A binder for this site on gamma-glutamylcyclotransferase from Burkholderiales faces a mixed chemical problem. Small and nonpolar side chains lie beside an arginine and a glutamate, so it must cover greasy surface while accommodating charges of both signs. Every structure and binding effect described here was computed, not measured.

Target sequence: MLFIYGTLLPGLALHGAMQGARCIGEATVPGRLFDLGPYPALVPGPARVAGLLYAVSEAQLVRLDALEEYDPTNPAGSLYLRQRLPAALAHGRGVCEAFVYVYNRAVDAATPIPHGDYRRHLRERGGA

Starting design, an 86-residue minibinder: SLEEMKQKTDETAQKFVDNFPEDAKELARMIRNGELSPEELENGMDFVLFLILWISKNLPDTAENRRRRFILKLLFPAMVAEKAKQ

The predicted pose of the binder on its target:
């Protein structure tokens, strides 16, 4: 299980990398979301981040790890870390453990996304 | 040997980076024009992922190198989509 919240989401730049994976449904995870400009950052925190839960193969995870610049032999040097977080499925469908790509850099200068919904944030940023 | 293979791999990566963005534009053109077989697309997918990690590990984290990694990230889903078409 993989929880996605950023550029891998449907309609966004990297979604094609999810081809062949099965969408389970809407979910949330604990954390705080920030806008880095070209992509978002999820970091530890008490808020909720909205996204989608996917069933993925091990082979897909290896490729997604590289795409997210996660190196399991050098976690400290990685841009994102693949960690396990509890994902709460929408519509009372329960909680399951999911992999999440957690940002591994400082967010001091990044714009917060307090509502935790990246696609909503992008509509507001671009729409006017 | 493993040393010789690593050296050739590093040389290939460095050449691609030295010719950035021109080599990335050429790869994008070949994808758009359907010039790559399914096997070549699969190899290309692995190559761009390798390059992303190689740049991250071997080059400083400058704005230019972050831009290079981002451009390579966009090529990956493009190749996935093209392969699925074939």
């Amino acid at each position: 299980m993989l929880f996605i919240y950023g550029t891998l989401l449907p309609g966004l730049a990297l979604h094609g990398a999810m081809q062949g994976a099965r969408c389970i449904g809407e979910a949330t995870v604990p954390g705080r979301l920030f806008d880095l400009g070209p992509y978002p950052a999820l970091v530890p925190g008490p808020a909720r981040v909205a996204g989608l839960l996917y069933a993925v193969s091990e082979a897909q995870l290896v490729r997604l790890d590289a795409l997210e610049e996660y190196d399991p032999t050098n976690p400290a040097g990685s841009l994102y870390l693949r960690q396990r977080l509890p994902a709460a499925l929408a519509h009372g469908r329960g909680v399951c453990e999911a992999f999440v790509y957690v940002y591994n850099r400082a967010v001091d200068a990044a714009t917060p996304i307090p509502h935790g919904d990246y696609r909503r944030h992008l509509r507001e940023r671009g729409g006017a | 040997s493993l040393e010789e293979m690593k050296q050739k791999t590093d040389e290939t990566a460095q050449k691609f980076v030295d010719n950035f963005p021109e080599d990335a534009k050429e790869l994008a053109r070949m994808i758009r024009n359907g010039e790559l077989s399914p096997e070549e697309l699969e190899n290309g997918m692995d190559f761009v992922l390798f390059l992303i990690l190689w740049i991250s590990k071997n080059l400083p984290d400058t704005a230019e190198n972050r831009r290079r990694r981002f451009i390579l990230k966009l090529l990956f889903p493009a190749m996935v989509a093209e392969k699925a078409k074939q």

The binder initially met the target through two helices. On helix 4, Glu42 and Asp46 formed salt bridges with target Arg63, next to the nonpolar Leu49, Ile52 and Leu53. On helix 5, Arg69 and Lys73 paired with target Glu69, while Phe70, Phe76, Pro77 and Val80 added nonpolar contact. Each trial altered the best design so far and was compared with it. Substitutions always refer to the binder.

The first trial combined p.Leu53Phe and p.Pro77His, and came out far behind in the prediction. Leu53 had rested against target Ala66 and Glu69, and Pro77 against target Leu14 and Gly16. With larger rings at both positions, the binder could not be placed reliably. Crowding is plausible, but neither substitution can be blamed individually.

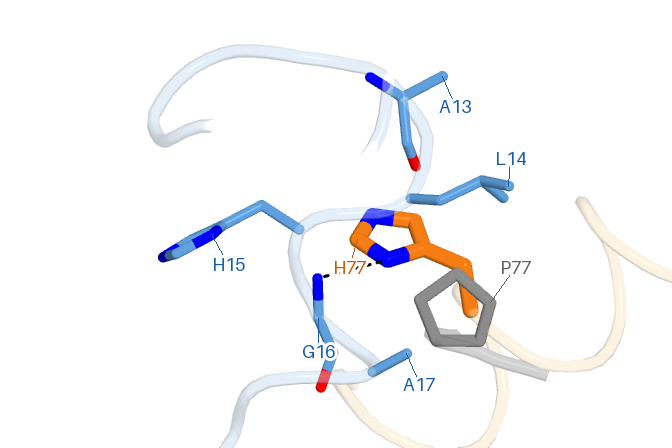
Close-up of p.Pro77His near target Leu14 and Gly16, with the old side chain gray, the new one orange and target residues blue. Each close-up shows one of several predicted models, with close polar atoms joined by dashes; the text goes by what most predictions agree on, which may be fewer bonds.

Next, p.Phe76Ile was predicted to weaken binding. The phenyl ring had spanned target Ala17, Arg63 and Leu67, whereas isoleucine reached only Leu67. Hydrogen bonds gained elsewhere did not compensate, suggesting that reach and shape mattered as well as hydrophobicity.

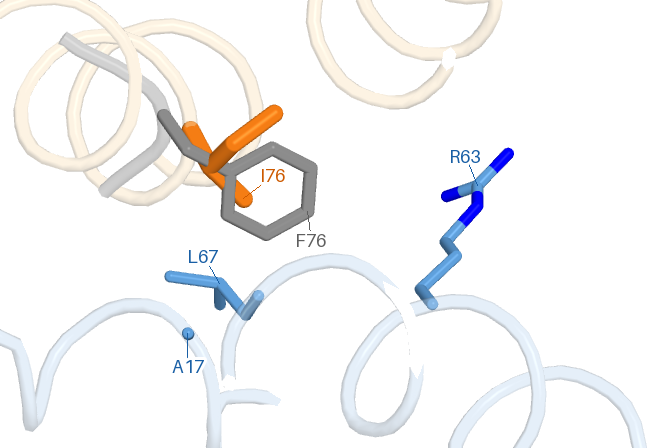
p.Phe76Ile beside target Ala17, Arg63 and Leu67.

With p.Ser56Ala and p.Ala81Glu, the modelled interaction got stronger. Position 56 only grazed target Glu69 before and after. Ala81 had brushed target Gln19, and the longer glutamate lay against target Gly16. That contact, or alanine's preference for helices, may have helped. Both substitutions were carried forward.

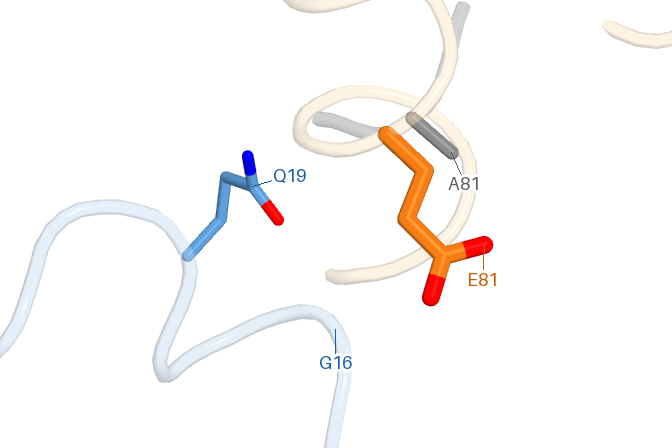
p.Ala81Glu with target Gly16 and Gln19.

The calculation strongly disfavored p.Glu42Leu. Leucine could not replace the salt bridge to target Arg63 and made no lasting contact, and the bridge from binder Asp46 vanished too. The two acids may have held the arginine cooperatively.

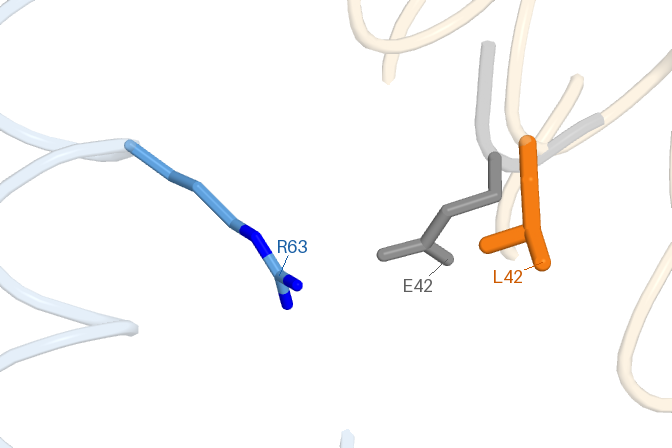
p.Glu42Leu and target Arg63.

A trial of p.Leu74Trp came out behind in the prediction. Leucine had only skimmed target Ala13 and Leu14, while tryptophan pressed against Ala13. The added contact does not explain the setback.

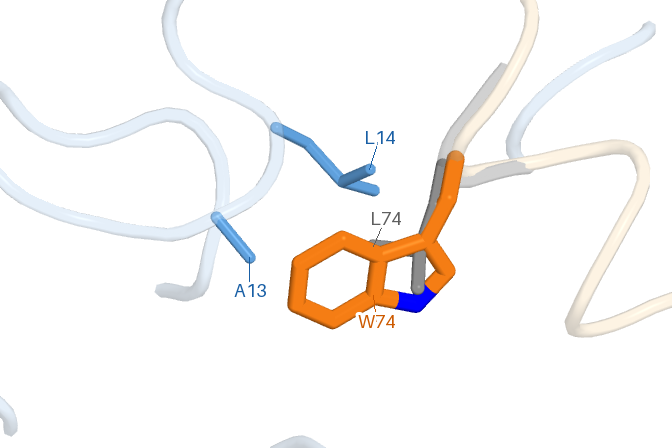
p.Leu74Trp beside target Ala13 and Leu14.

Together, p.Leu49Ala, p.Phe70Val and p.Phe76Tyr were predicted to weaken binding greatly. Leu49 had covered target Arg63, Ala66 and Leu67, but alanine scarcely reached Ala66. Valine lost the hold of Phe70 on target Pro38 and Tyr39, and binder Met45 slipped off target Arg63. Tyr76 kept the phenylalanine's partners, so lost packing seems the likelier cause, although the hydroxyl was not tested alone.

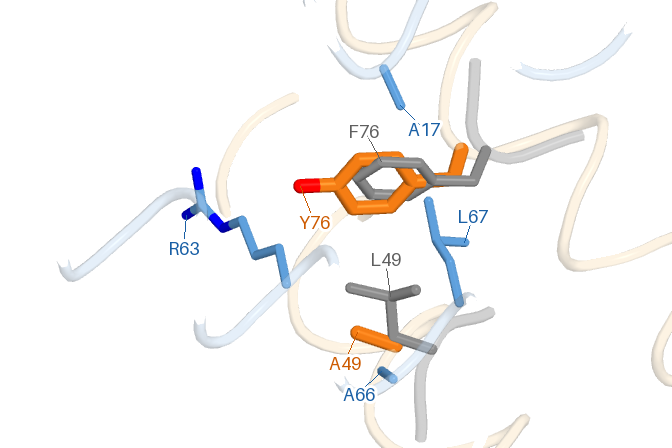
p.Phe76Tyr and p.Leu49Ala with target Ala17, Arg63, Ala66 and Leu67.

The modelled interaction became much weaker with p.Phe76Arg, and no dependable bound arrangement emerged. A positive charge was probably ill suited to the spot where the ring had lain, among nonpolar side chains and beside target Arg63.

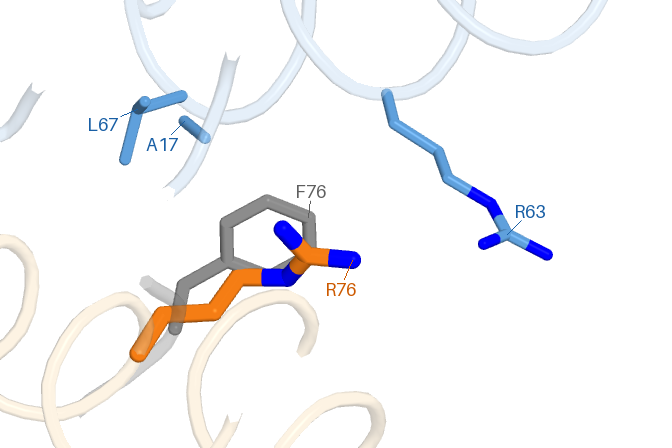
p.Phe76Arg near target Ala17, Arg63 and Leu67.

Pairing p.Leu74Ile with p.Glu81Val left the prediction essentially unchanged. Isoleucine skimmed target Ala13 and Leu14 as leucine had, and valine retained the contact with target Gly16, suggesting that this contact needed no charge. Neither substitution was kept.

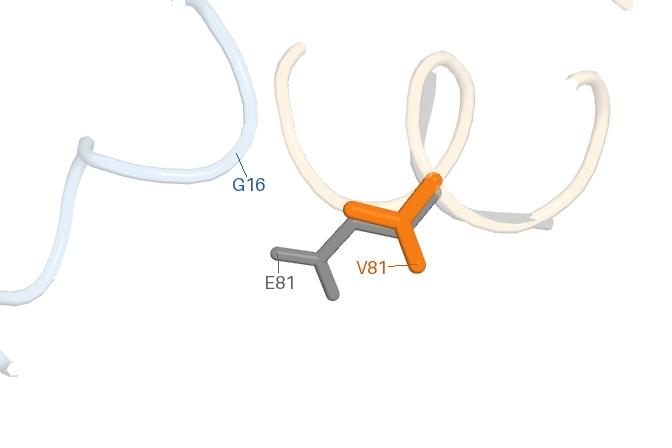
p.Glu81Val beside target Gly16.

The combination of p.Asp23Asn and p.Pro77Leu came out about level in the calculation and was set aside. Position 23, on helix 3, stayed clear of the target. Leu77 added target Ala17 to the proline's partners, but binder Met45, Phe70 and Glu81 each lost contact, perhaps cancelling the gain.

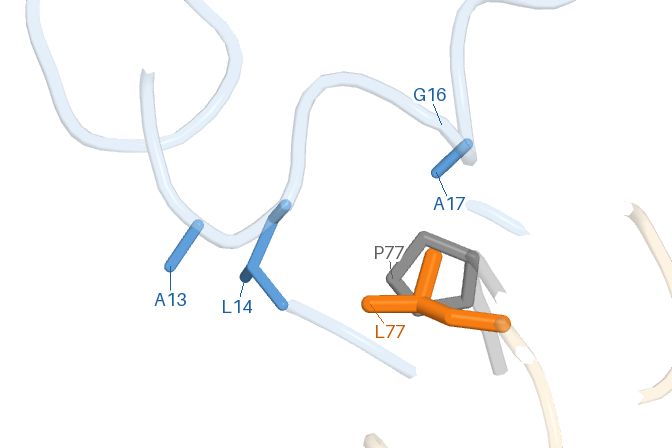
p.Pro77Leu with target Ala13, Leu14, Gly16 and Ala17.

Introducing p.Glu42Tyr, p.Asp46Gln and p.Pro77Tyr put the design far behind in the prediction, with its placement uncertain. The acids that had paired with target Arg63 were gone, and a large ring replaced the proline facing target Leu14 and Gly16. Either disruption might have sufficed.

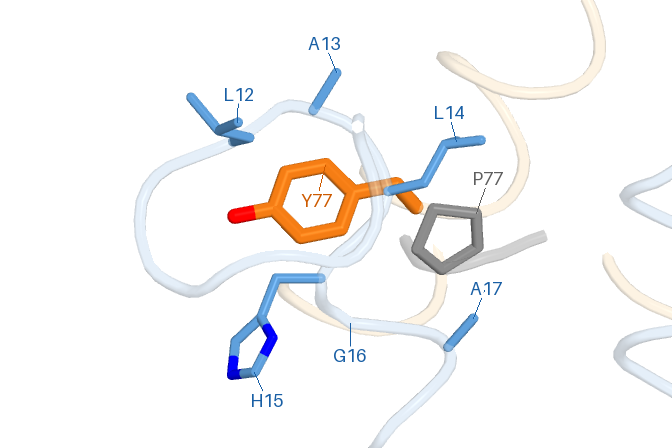
p.Pro77Tyr beside the target segment from Leu12 to Ala17.

The set p.Asp46Ser, p.Leu49Val and p.Phe70Leu was heavily disfavored by the calculation. Serine gave up the salt bridge to target Arg63, valine retained only target Ala66, and leucine failed to engage target Pro38 or Tyr39. The binder also shifted on the target, possibly because several anchors shrank at once.

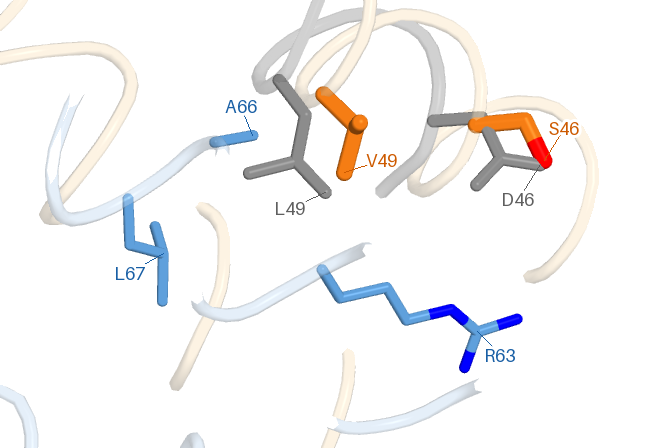
p.Leu49Val and p.Asp46Ser with target Arg63, Ala66 and Leu67.

The substitution p.Glu42Asp was predicted to weaken binding. Aspartate kept the charge but, being one methylene shorter, apparently could not reach target Arg63. A new salt bridge between binder Asp61 and target Arg105 did not make up the loss.

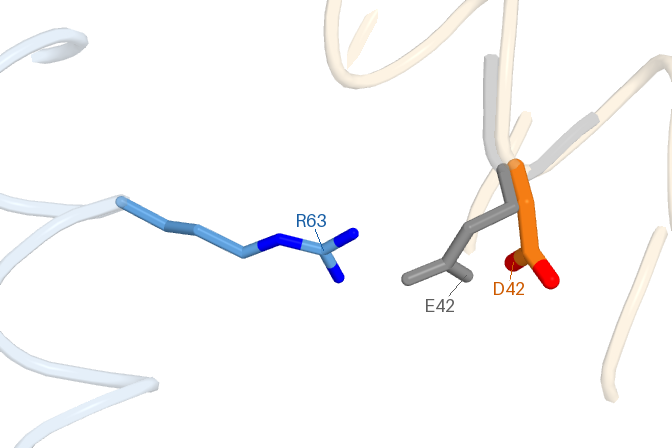
p.Glu42Asp and target Arg63.

The substitution p.Phe70Trp was predicted to strengthen binding. Tryptophan preserved the contacts with target Pro38 and Tyr39 and extended to target Ala13 and Leu14. Its broader ring seemed able to bridge the two loops, covering more nonpolar surface. Trp70 joined the best design so far.

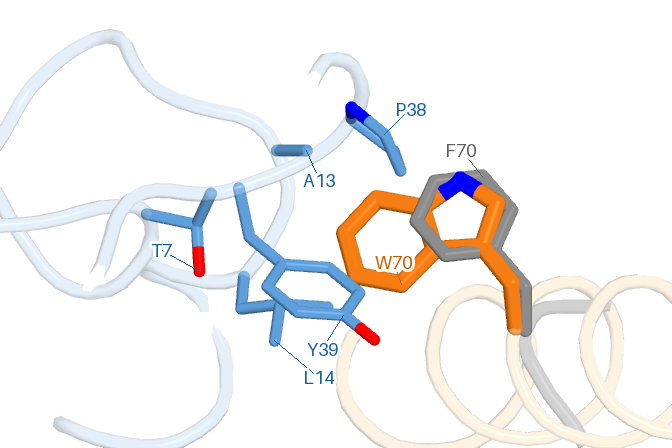
p.Phe70Trp among target Thr7, Ala13, Leu14, Pro38 and Tyr39.

In the following trial, p.Asp23Leu made no appreciable difference to the prediction. Neither side chain engaged the target, so Asp23 stayed.

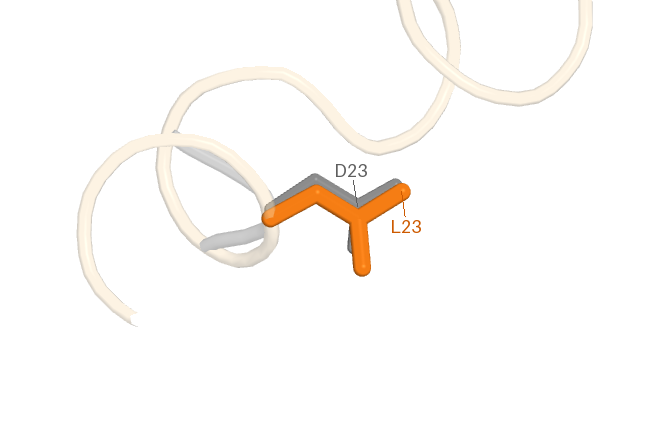
p.Asp23Leu, with no target residue close enough to be drawn.

The modelled interaction got weaker with p.Trp70Met and p.Val80Leu. Of the tryptophan's partners, methionine kept only target Tyr39. Leu80 traded target Gly16 for Ala17 while remaining against Gln19, and binder Met45, Pro77 and Glu81 lost contacts. Both the missing ring and added bulk at position 80 could have contributed.

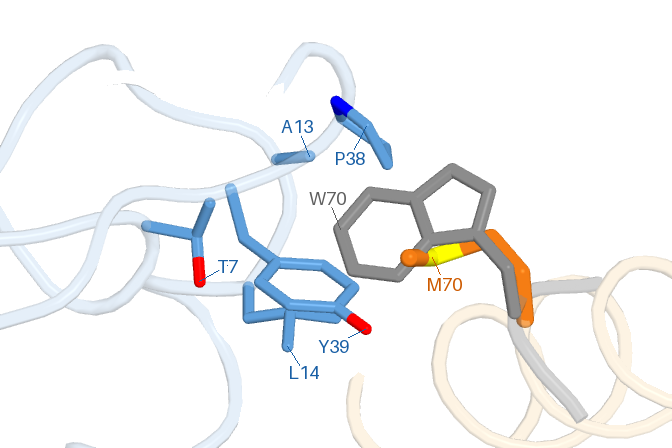
p.Trp70Met among target Thr7, Ala13, Leu14, Pro38 and Tyr39.

The calculation favored p.Lys8Phe, p.Pro77Ala and p.Val80Ser together. Position 8, in a loop, remained away from the target. Ala77 kept the proline's contacts with target Leu14 and Gly16, while Ser80 exchanged valine's packing for a hydrogen bond to the Gly16 backbone. Binder Lys73 gained contact with target Leu14 and a hydrogen bond to the target Leu67 backbone, and binder Leu74 settled against target Ala13. Smaller side chains and the removal of a proline may have let helix 5 sit more snugly, though no substitution was isolated. All three were carried forward.

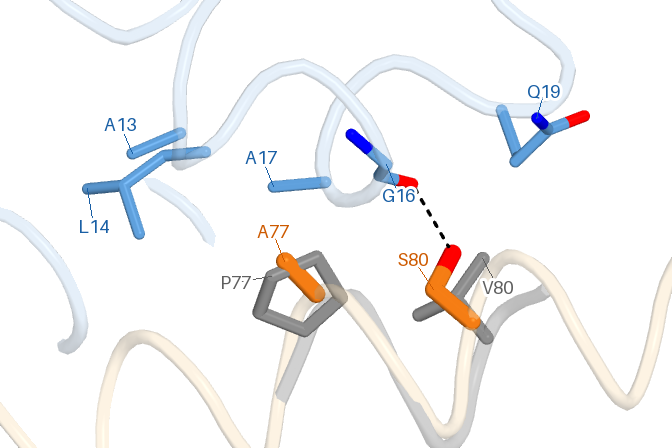
p.Pro77Ala and p.Val80Ser with target Ala13, Leu14, Gly16, Ala17 and Gln19.

A design bearing p.Met45Ser, p.Leu49Asn and p.Ile52Thr fell far behind in the prediction. Ser45 lost methionine's faint contact with target Arg63, Asn49 held only target Ala66, and Thr52 stayed against target Glu69. The Glu42 salt bridge and Ser80 hydrogen bond also disappeared. Making this face of helix 4 polar probably removed packing that supported those interactions.

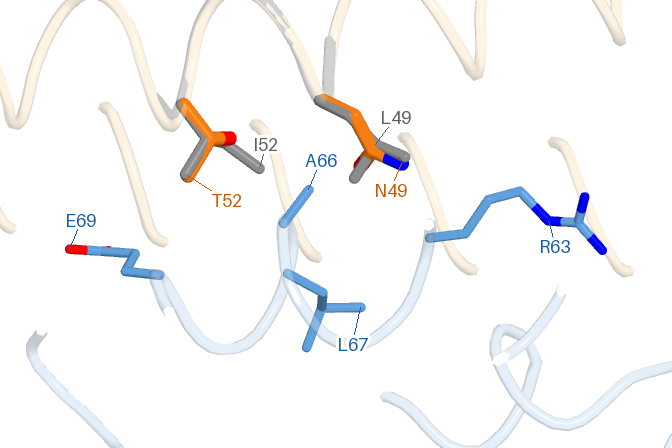
p.Leu49Asn and p.Ile52Thr with target Arg63, Ala66, Leu67 and Glu69.

Combining p.Leu49Phe with p.Lys73Asn was predicted to weaken binding sharply, and left no trustworthy model of the complex. Lysine had lain along target Leu14 and Leu67, hydrogen-bonded to the Leu67 backbone and paired with target Glu69. Short, neutral asparagine was unlikely to do all this, and phenylalanine may also have overfilled the space of Leu49.

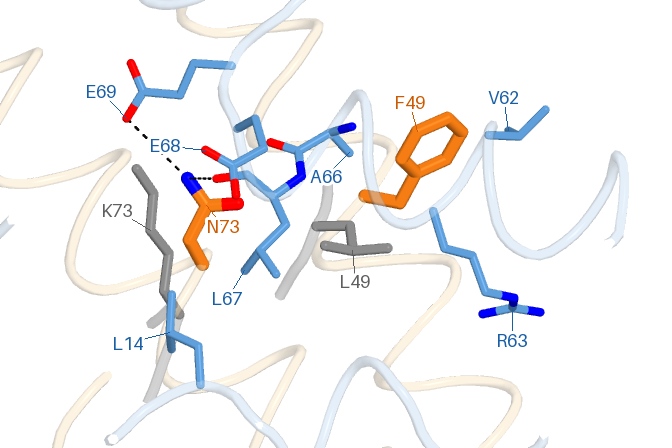
p.Lys73Asn and p.Leu49Phe near target Leu14, Arg63, Ala66, Leu67 and Glu69.

The pair p.Ala56Arg and p.Phe76Glu was disfavored by the calculation. Arginine reached further than alanine, lying against target Glu69 and hydrogen-bonding to the backbone of target Gly77. Glu76, however, kept only target Leu67, as isoleucine had. Losing the ring plausibly outweighed the new contacts.

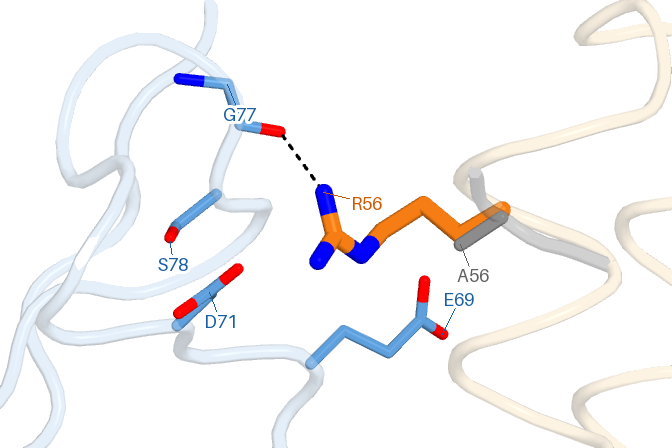
p.Ala56Arg with target Glu69, Asp71, Gly77 and Ser78.

The best design overall carried p.Lys8Phe, p.Ser56Ala, p.Phe70Trp, p.Pro77Ala, p.Val80Ser and p.Ala81Glu. It came out far ahead of the starting design in the prediction, with a confidently modelled interface.

Final design: SLEEMKQFTDETAQKFVDNFPEDAKELARMIRNGELSPEELENGMDFVLFLILWIAKNLPDTAENRRRRWILKLLFAAMSEEKAKQ

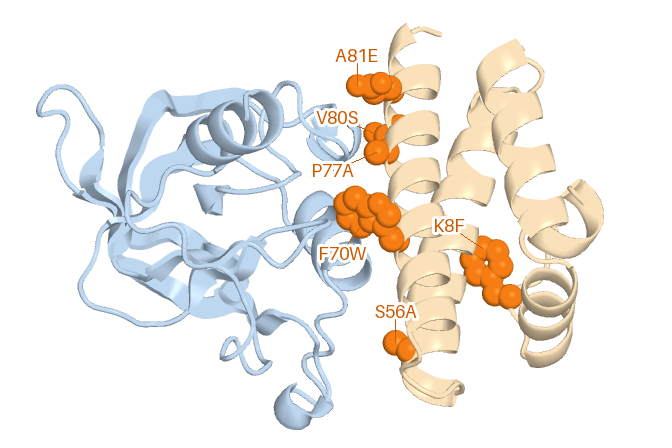
The whole final complex, with the target pale blue, the binder pale orange and side chains that differ from the start as orange spheres.

For this target, the predictions favor a nonpolar center flanked by matched charges. Target Arg63 is best met by acids at binder positions 42 and 46, with the length of glutamate at 42, and target Glu69 by binder Arg69 and Lys73. Between them, binder Leu49 and Phe76 cover the surface around target Leu67, with Ile52 and Leu53 alongside. Position 70 does best with a broad aromatic side chain, tryptophan, reaching target Thr7, Ala13, Leu14, Pro38 and Tyr39. Opposite target Gly16, the favored combination is small: alanine at 77 and a hydrogen-bonding serine at 80.

The predictions argue against shortening or neutralizing Glu42, replacing Phe76 with a smaller or charged residue, and putting tryptophan at 74. More tentatively, since these substitutions came in groups, they discourage shrinking positions 49 or 70, making the nonpolar face of helix 4 polar, removing Lys73, and placing aromatic rings at 49, 53 or 77.